# Mutations in a minibinder against a DUF2285 domain-containing protein

A lone tyrosine sits amid arginines, aspartates and nonpolar side chains on a largely helical surface of the target, a DUF2285 domain-containing protein from Acetobacteraceae. The binder is a miniprotein of 66 residues. Every structure and binding outcome described here is computed, not measured.

Target sequence: MRPAPRTAHAPRFGSIAAAEPFRSAEEAWLWTMAALIARRDGARVTAGKGEKVRPCEPDDVIKCLDRLYRQRRIDLIHARVMRVWGERGAAPDPRHASERADHAQWREAMNRLEWPLRVKGIVA

Starting binder sequence: NKNKRKLTEDDYNAAYGELYEIAKKYGVSDSDFVLAVIEFFKVVEQGDWDKLEDFLEEAEEKFSKQ

The two are predicted to dock like this:
Amino acid sequence: MRPAPRTAHAPRFGSIAAAEPFRSAEEAWLWTMAALIARRDGARVTAGKGEKVRPCEPDDVIKCLDRLYRQRRIDLIHARVMRVWGERGAAPDPRHASERADHAQWREAMNRLEWPLRVKGIVA
Amino acid sequence: NKNKRKLTEDDYNAAYGELYEIAKKYGVSDSDFVLAVIEFFKVVEQGDWDKLEDFLEEAEEKFSKQ
């Protein structure tokens, strides 16, 4: 009837590595897209084999995007740019004229994503 | 008449809301919902009501079978 919840601060035994937050929303987003593309394509989801331990799953980042979109803080133009460049694995480069408009939208989207990710400890 | 007018951002927001409600209705896992969100934004780029309606119908059918 009343099972005690496991506390989030309970120590783990043994060789538990501390999770490393992303340096930016941009890093988190590109990581998320790579993981989701692998999942969509049927590849194994790669977790932590010689890679940094992250304080979230890719799904946690998408849930932040979902909330921002429903709040109208991220719009369809932002989402398109995030998807297109996320699939490419790199931010648009403002030094190329053909990418400059996308870069402006990308920066705005990353700026709006930054704080929700910081609140959750996903970004430092 | 949806097929004869230019789709607006409000039209796409309503369609996203339908996707969200379908996912809630069937208790869709976070993993499946996240993939559907990515696919939704891809379909929206096409600007085609028929493809968007097909996407929503296919999503509901898929989610109902989980």

Each variant is made by mutating the current lead, which at first is the starting binder.

1. Tyr16 to Ala shortens a side chain in binder helix 1. Its original contacts are unknown, since the starting binder cannot be placed reliably on the target. With this mutation, predicted binding weakens. The variant's placement is also uncertain, so contacts cannot explain the result, and the tyrosine stays.

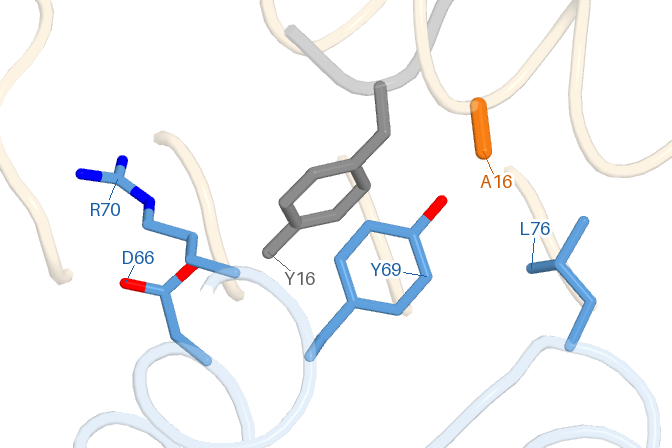
Tyr16 to Ala with target Asp66, Tyr69, Arg70 and Leu76; in close-ups the old side chain is gray, the new one orange and target residues blue. Only one of the repeated predictions is pictured each time, with dashes for its possible hydrogen bonds; some don't hold up in repeat predictions, and the text doesn't count them.

2. Gly17 to Glu in helix 1 is paired with Phe33 to Tyr in helix 2, again with no dependable prior contacts. The pair is expected to improve binding greatly, and the variant becomes the current lead. Glu17 forms a salt bridge with target Arg70, while Tyr33 hydrogen-bonds to target Asp66 and Arg70. These polar links probably help fix the binder's orientation, and replacing glycine may steady the helix, but neither mutation can be credited alone.

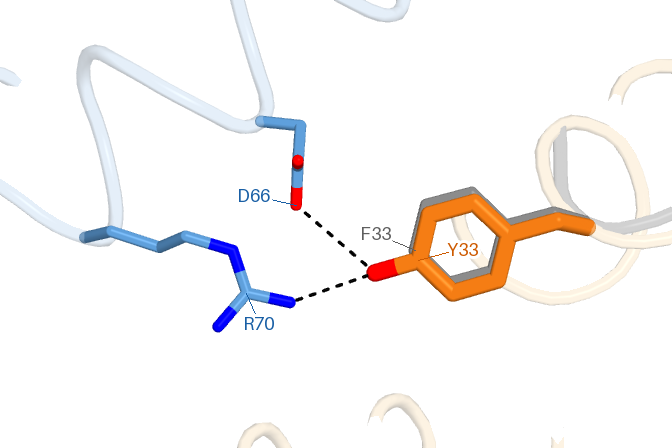
Phe33 to Tyr with target Asp66 and Arg70.

3. Asp30 to Leu and Ser31 to Thr alter helix 2, where the aspartate forms a salt bridge with target Lys63 and the serine hydrogen-bonds to target Arg39. For predicted binding, the pair is very harmful. Leu30 rests against target Asp59, while Thr31 hydrogen-bonds to that aspartate and touches Arg39. Binder Ile38 also loses contact with target Met33. Removing the lysine's charged partner is a plausible cost.

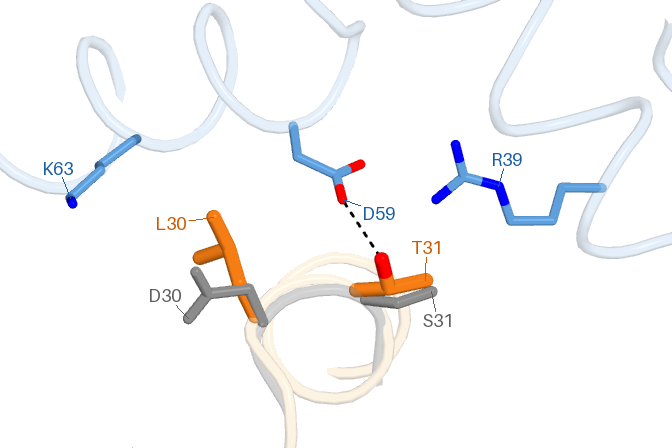
Asp30 to Leu and Ser31 to Thr with target Arg39, Asp59 and Lys63.

4. Ser31 to Asn comes with Glu45 to Asp, at the other end of helix 2. The serine bonds to target Arg39; the glutamate lies against target Arg80 and forms a salt bridge with Arg83. As modelled, the pair is a large loss for binding. Yet Asn31 keeps the hydrogen bond, and Asp45 forms salt bridges with both Arg80 and Arg83, although it packs less against the latter. The contacts do not explain so large a decline.

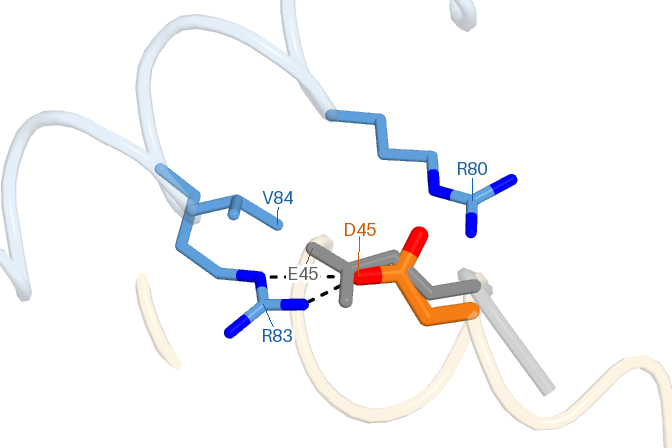
Glu45 to Asp with target Arg80, Arg83 and Val84.

5. Tyr16 to Phe, Val44 to Ile and Glu45 to Trp are made together. In the current lead, Tyr16 hydrogen-bonds to target Asp66 and lies against target Tyr69 and Arg70, Val44 touches target Leu76, and Glu45 pairs with target Arg83. The variant is predicted to perform far worse than the current lead. It has no reliable bound position. Losing the hydroxyl, losing the charge or adding bulk could each contribute.

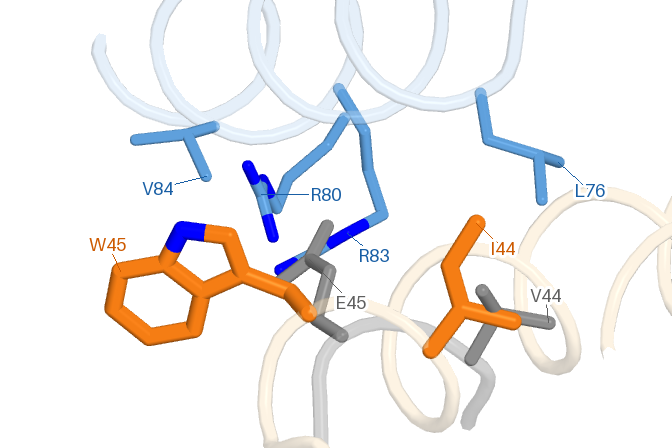
Val44 to Ile and Glu45 to Trp with target Leu76, Arg80, Arg83 and Val84.

6. Tyr12 to Leu, Ser31 to Tyr and Leu35 to Gln span both helices. Tyr12 touches target Leu76, Ser31 bonds to target Arg39, and Leu35 meets target Leu36 and Arg39. Modelled engagement of the target wanes sharply. Leu12 still reaches Leu76, Tyr31 leans on Arg39, and Gln35 hydrogen-bonds to that arginine but leaves Leu36. Elsewhere, binder Tyr33, Val37 and Ile38 lose their respective links to target Arg70, Ile62 and Met33, suggesting that helix 2 sits less snugly.

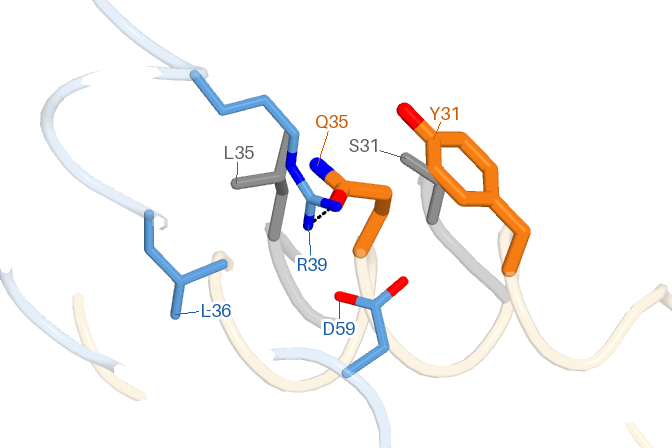
Ser31 to Tyr and Leu35 to Gln with target Leu36, Arg39 and Asp59.

7. Tyr16 to Val replaces the ring that lies across target Asp66, Tyr69 and Arg70. With this mutation, predicted binding weakens greatly, and the binder can no longer be placed with confidence. Valine probably lacks the reach to cover this patch, and it has no hydroxyl to offer Asp66.

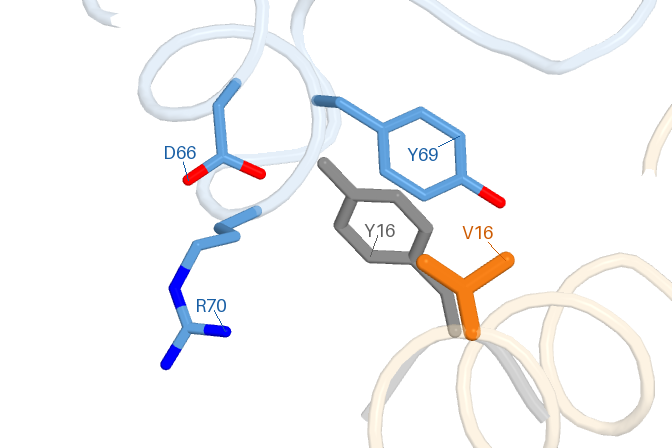
Tyr16 to Val with target Asp66, Tyr69 and Arg70.

8. Asn13 to Tyr changes a helix 1 residue that hydrogen-bonds to target Tyr69. The mutation is expected to improve binding and is carried forward. The new ring packs against target Tyr69 and Arg72, and a hydrogen bond reaches the backbone of Ile74 in the same target loop as Arg72. This broader contact apparently outweighs losses elsewhere: binder Ser31 and Leu35 give up their links to target Arg39, and binder Tyr33 its bond to target Arg70.

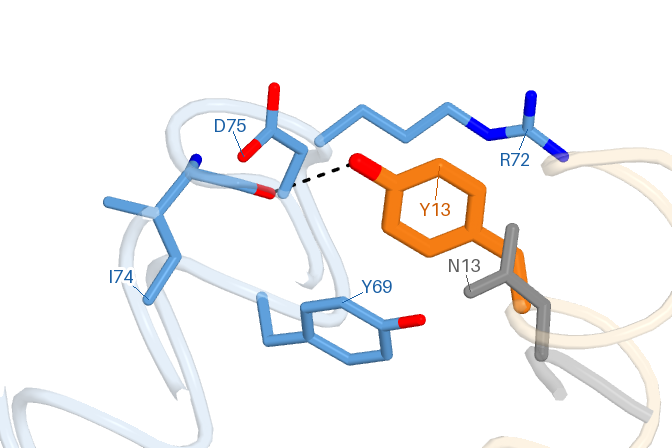
Asn13 to Tyr with target Tyr69, Arg72, Ile74 and Asp75.

9. Glu9 to Arg reverses the charge of a helix 1 residue that only grazes target Asp75 and Leu76. For predicted binding, the mutation is inconsequential, and it is not kept. Arg9 gains a salt bridge with Asp75, binder Tyr13 also touches that aspartate, and binder Ser31 and Leu35 recover target Arg39. A peripheral salt bridge may add little because water competes for both charges.

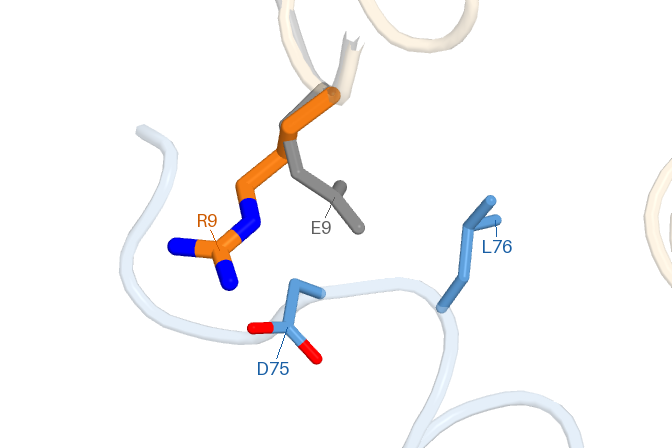
Glu9 to Arg with target Asp75 and Leu76.

10. Asp10 to Glu, Ser31 to Asn and Glu45 to His are combined. Asp10, in helix 1, forms a salt bridge with target Arg72, Ser31 now just brushes target Asp59, and Glu45 pairs with target Arg83. As computed, the set is a large loss for binding. Glu10 preserves its bridge and Asn31 bonds to target Arg39, but His45 rests on target Arg80 and Val84 without pairing with Arg83. That may matter, as may the lost bond from binder Tyr13 to target Ile74.

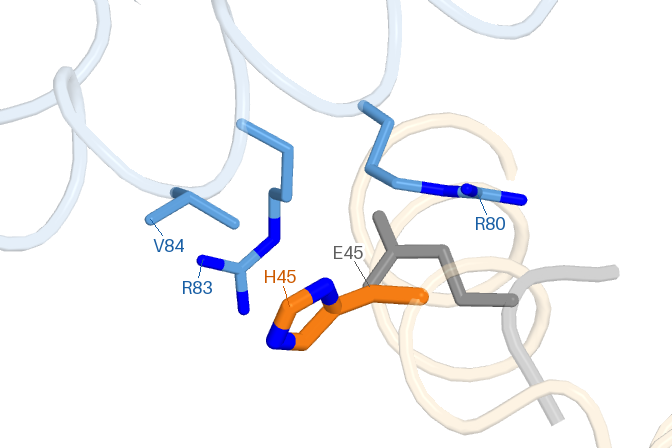
Glu45 to His with target Arg80, Arg83 and Val84.

11. Asp10 to Asn neutralizes the partner of target Arg72, while Phe41 to Tyr adds a hydroxyl to a helix 2 ring set among target Tyr69, Leu76 and Ala79. The variant is predicted to perform far worse than the current lead. No trustworthy bound arrangement emerges, so the cause is uncertain. Either the missing charge or a polar group in nonpolar surroundings could be responsible.

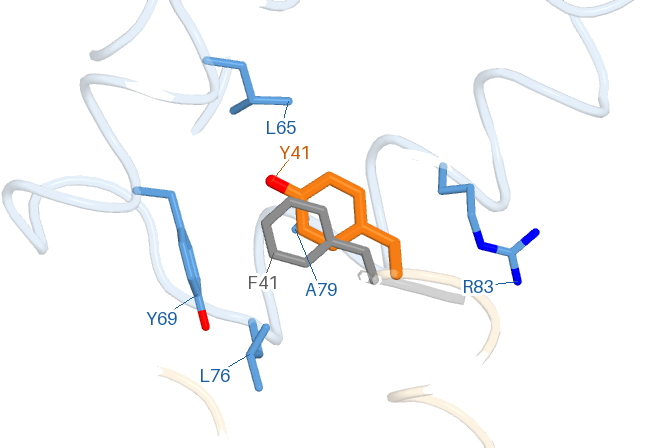
Phe41 to Tyr with target Leu65, Tyr69, Leu76, Ala79 and Arg83.

12. Tyr16 to Val is now made with binder Tyr13 in place; the old ring still meets target Asp66, Tyr69 and Arg70. Predicted engagement of the target falls steeply. Val16 touches Tyr69 and Arg70 but loses Asp66. Binder Phe40 gains contact with Tyr69, while Tyr13 loses its bond to target Ile74 and binder Glu45 its packing against target Arg83. Tyr16 thus appears to support the wider interface as well as its own patch.

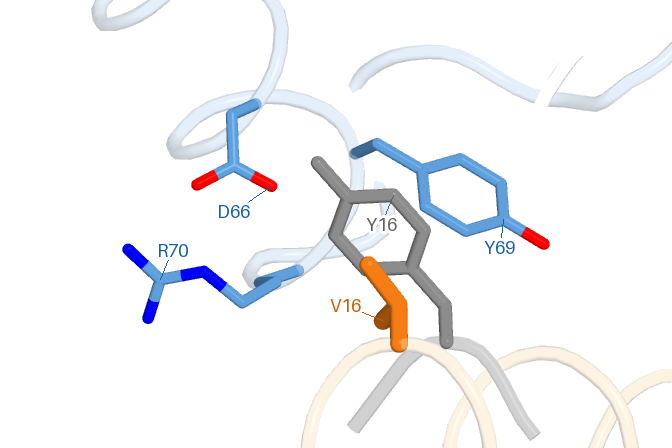
Tyr16 to Val with target Asp66, Tyr69 and Arg70.

13. Tyr16 to Glu and Phe41 to Trp change the hydrogen-bond donor to target Asp66 and the ring against target Tyr69, Leu76 and Ala79. With both, modelled binding weakens greatly. Glu16 still touches target Tyr69 and Arg70 but brings a negative charge close to Asp66. Trp41 meets target Leu65 instead, and binder Val37 shifts from target Ile62 to Asp66. Repulsion and excess bulk are both plausible causes.

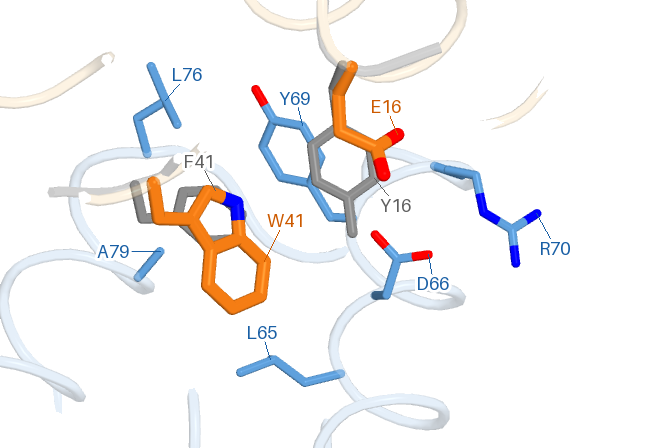
Tyr16 to Glu and Phe41 to Trp with target Leu65, Asp66, Tyr69, Arg70, Leu76 and Ala79.

14. Tyr20 to Val in helix 1 joins Tyr33 to Phe and Val37 to Leu in helix 2. The old residues contact target Arg70, Asp66 and Ile62, respectively. The set is expected to weaken binding severely. Val20 and Leu37 make only glancing contact, and Phe33, without a hydroxyl for Asp66, has no lasting partner. New contacts from binder Val34 and Leu35 to target Leu36 and Arg39 apparently cannot compensate.

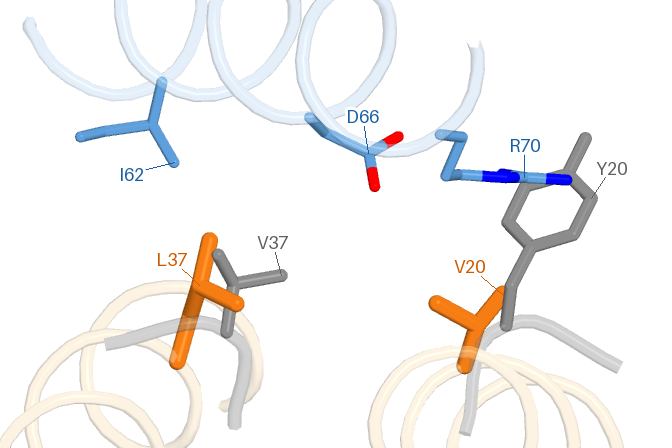
Tyr20 to Val and Val37 to Leu with target Ile62, Asp66 and Arg70.

15. Tyr13 to Gln, Tyr33 to Asn and Ile38 to Leu come together. Tyr13 engages target Tyr69, Arg72 and Ile74, Tyr33 bonds to target Asp66, and Ile38 touches target Leu36 and Ile62. For predicted binding, the combination is harmful. Gln13 retains the packing but bonds to the backbone of Tyr69 instead of Ile74, Leu38 keeps the same neighbors, and Asn33 makes no steady contact. Losing the tyrosines' reach may outweigh gains elsewhere, such as a bond from binder Glu9 to Tyr69.

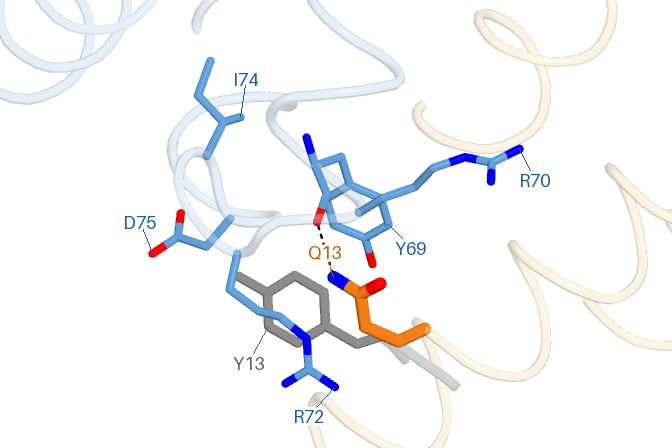
Tyr13 to Gln with target Tyr69, Arg70, Arg72, Ile74 and Asp75.

16. Tyr13 to Gln, Phe41 to Trp and Glu45 to Gln alter the residues facing, respectively, the target's loop, its patch around Leu76 and its Arg83. Computed engagement of the target wanes greatly. Gln13 again bonds to the backbone of target Tyr69, Trp41 trades Leu76 for target Leu65, and Gln45 touches only target Arg80. Binder Glu9 gains contacts, but binder Val37 leaves target Ile62, as in the earlier Trp41 variant. The larger ring may displace helix 2, compounding the lost salt bridge.

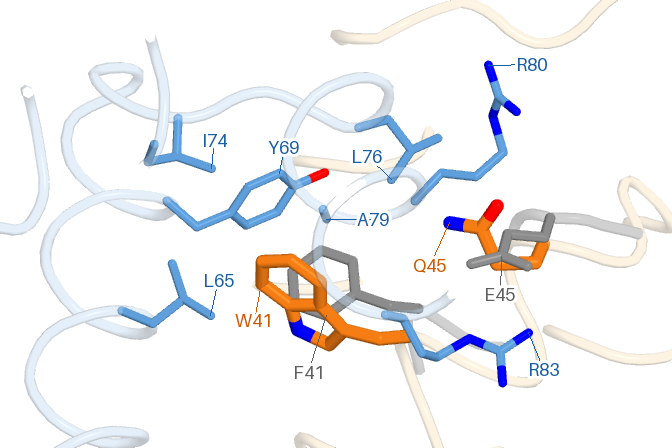
Phe41 to Trp and Glu45 to Gln with target Leu65, Tyr69, Leu76, Ala79, Arg80 and Arg83.

17. Asp10 to Glu, Val34 to Ser and Val44 to Ala lengthen one side chain and trim two. Asp10 pairs with target Arg72, Val34 touches target Asp59 and Ile62, and Val44 touches target Leu76. As modelled, the set is a gain for binding and gives the new current lead. Glu10 and Ala44 keep their partners, while Ser34 hydrogen-bonds to Asp59 and meets target Leu36 and Ile62. The backbone of binder Ser31 now bonds to target Arg39, and binder Glu9 to the backbone of Leu76. A small polar residue probably suits Asp59 better than valine does, but its contribution is not isolated.

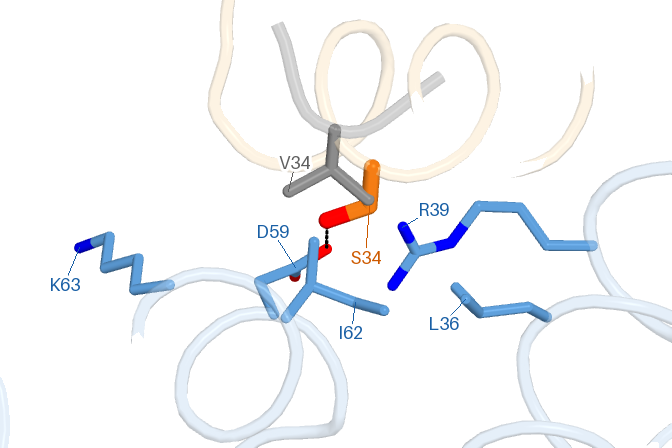
Val34 to Ser with target Leu36, Arg39, Asp59, Ile62 and Lys63.

18. Phe41 to Ile puts a branched aliphatic side chain in place of the ring against target Tyr69, Leu76 and Ala79. The variant is predicted to perform on par with the current lead, which is retained. Ile41 touches target Ala79 and Arg83, and binder Lys42 no longer lies close to the like-charged target Arg40. Reduced repulsion might offset the lost ring contacts.

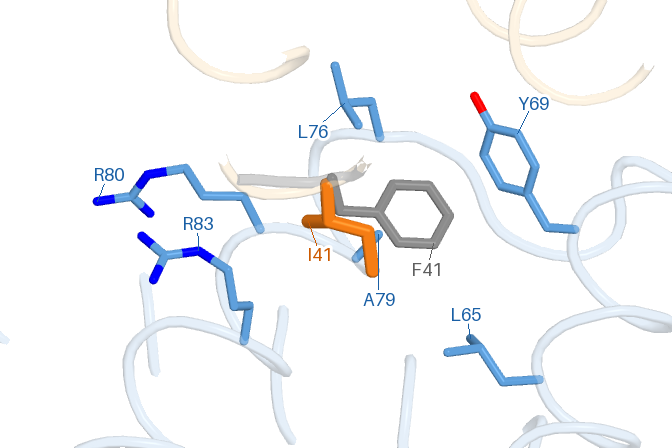
Phe41 to Ile with target Leu65, Tyr69, Leu76, Ala79, Arg80 and Arg83.

The best design overall is variant 17, which has a confidently modelled interface and is predicted to bind far better than the start. It carries Asp10 to Glu, Asn13 to Tyr, Gly17 to Glu, Phe33 to Tyr, Val34 to Ser and Val44 to Ala.

Final binder sequence: NKNKRKLTEEDYYAAYEELYEIAKKYGVSDSDYSLAVIEFFKVAEQGDWDKLEDFLEEAEEKFSKQ

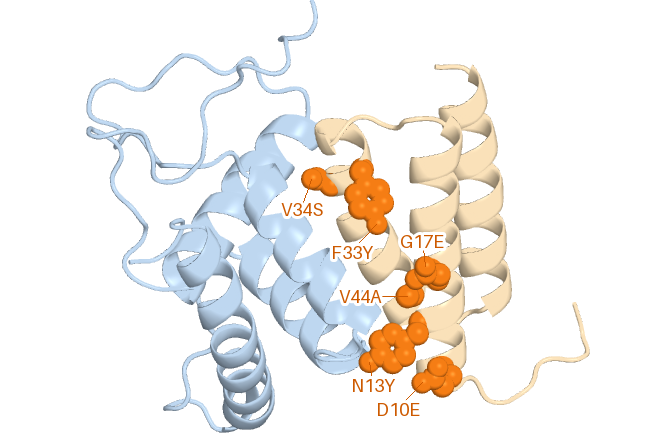
The final complex, with the target pale blue, the binder pale orange and side chains that differ from the start as orange spheres.

Against this target, the predictions favor tyrosines that both pack and hydrogen-bond around target Tyr69. Single mutations give the clearest support to binder Tyr16, which reaches target Asp66, and binder Tyr13, which reaches the target loop's backbone. Combined mutations also favor Tyr33, small polar residues at binder positions 31 and 34, and acidic residues at 10, 17, 30 and 45, facing target Arg72, Arg70, Lys63 and Arg83, respectively. At 45, glutamate is the best-supported choice. Binder Leu35, Val37 and Ile38 supply nonpolar packing, position 41 accepts Phe or Ile, and Ala suffices at 44.

The predictions disfavor shortening binder Tyr16. Less certainly, since these changes appear only in combinations, they disfavor an acid at 16, larger residues at 31, Tyr or Trp at 41, and removal of the acids that meet the target's positive charges.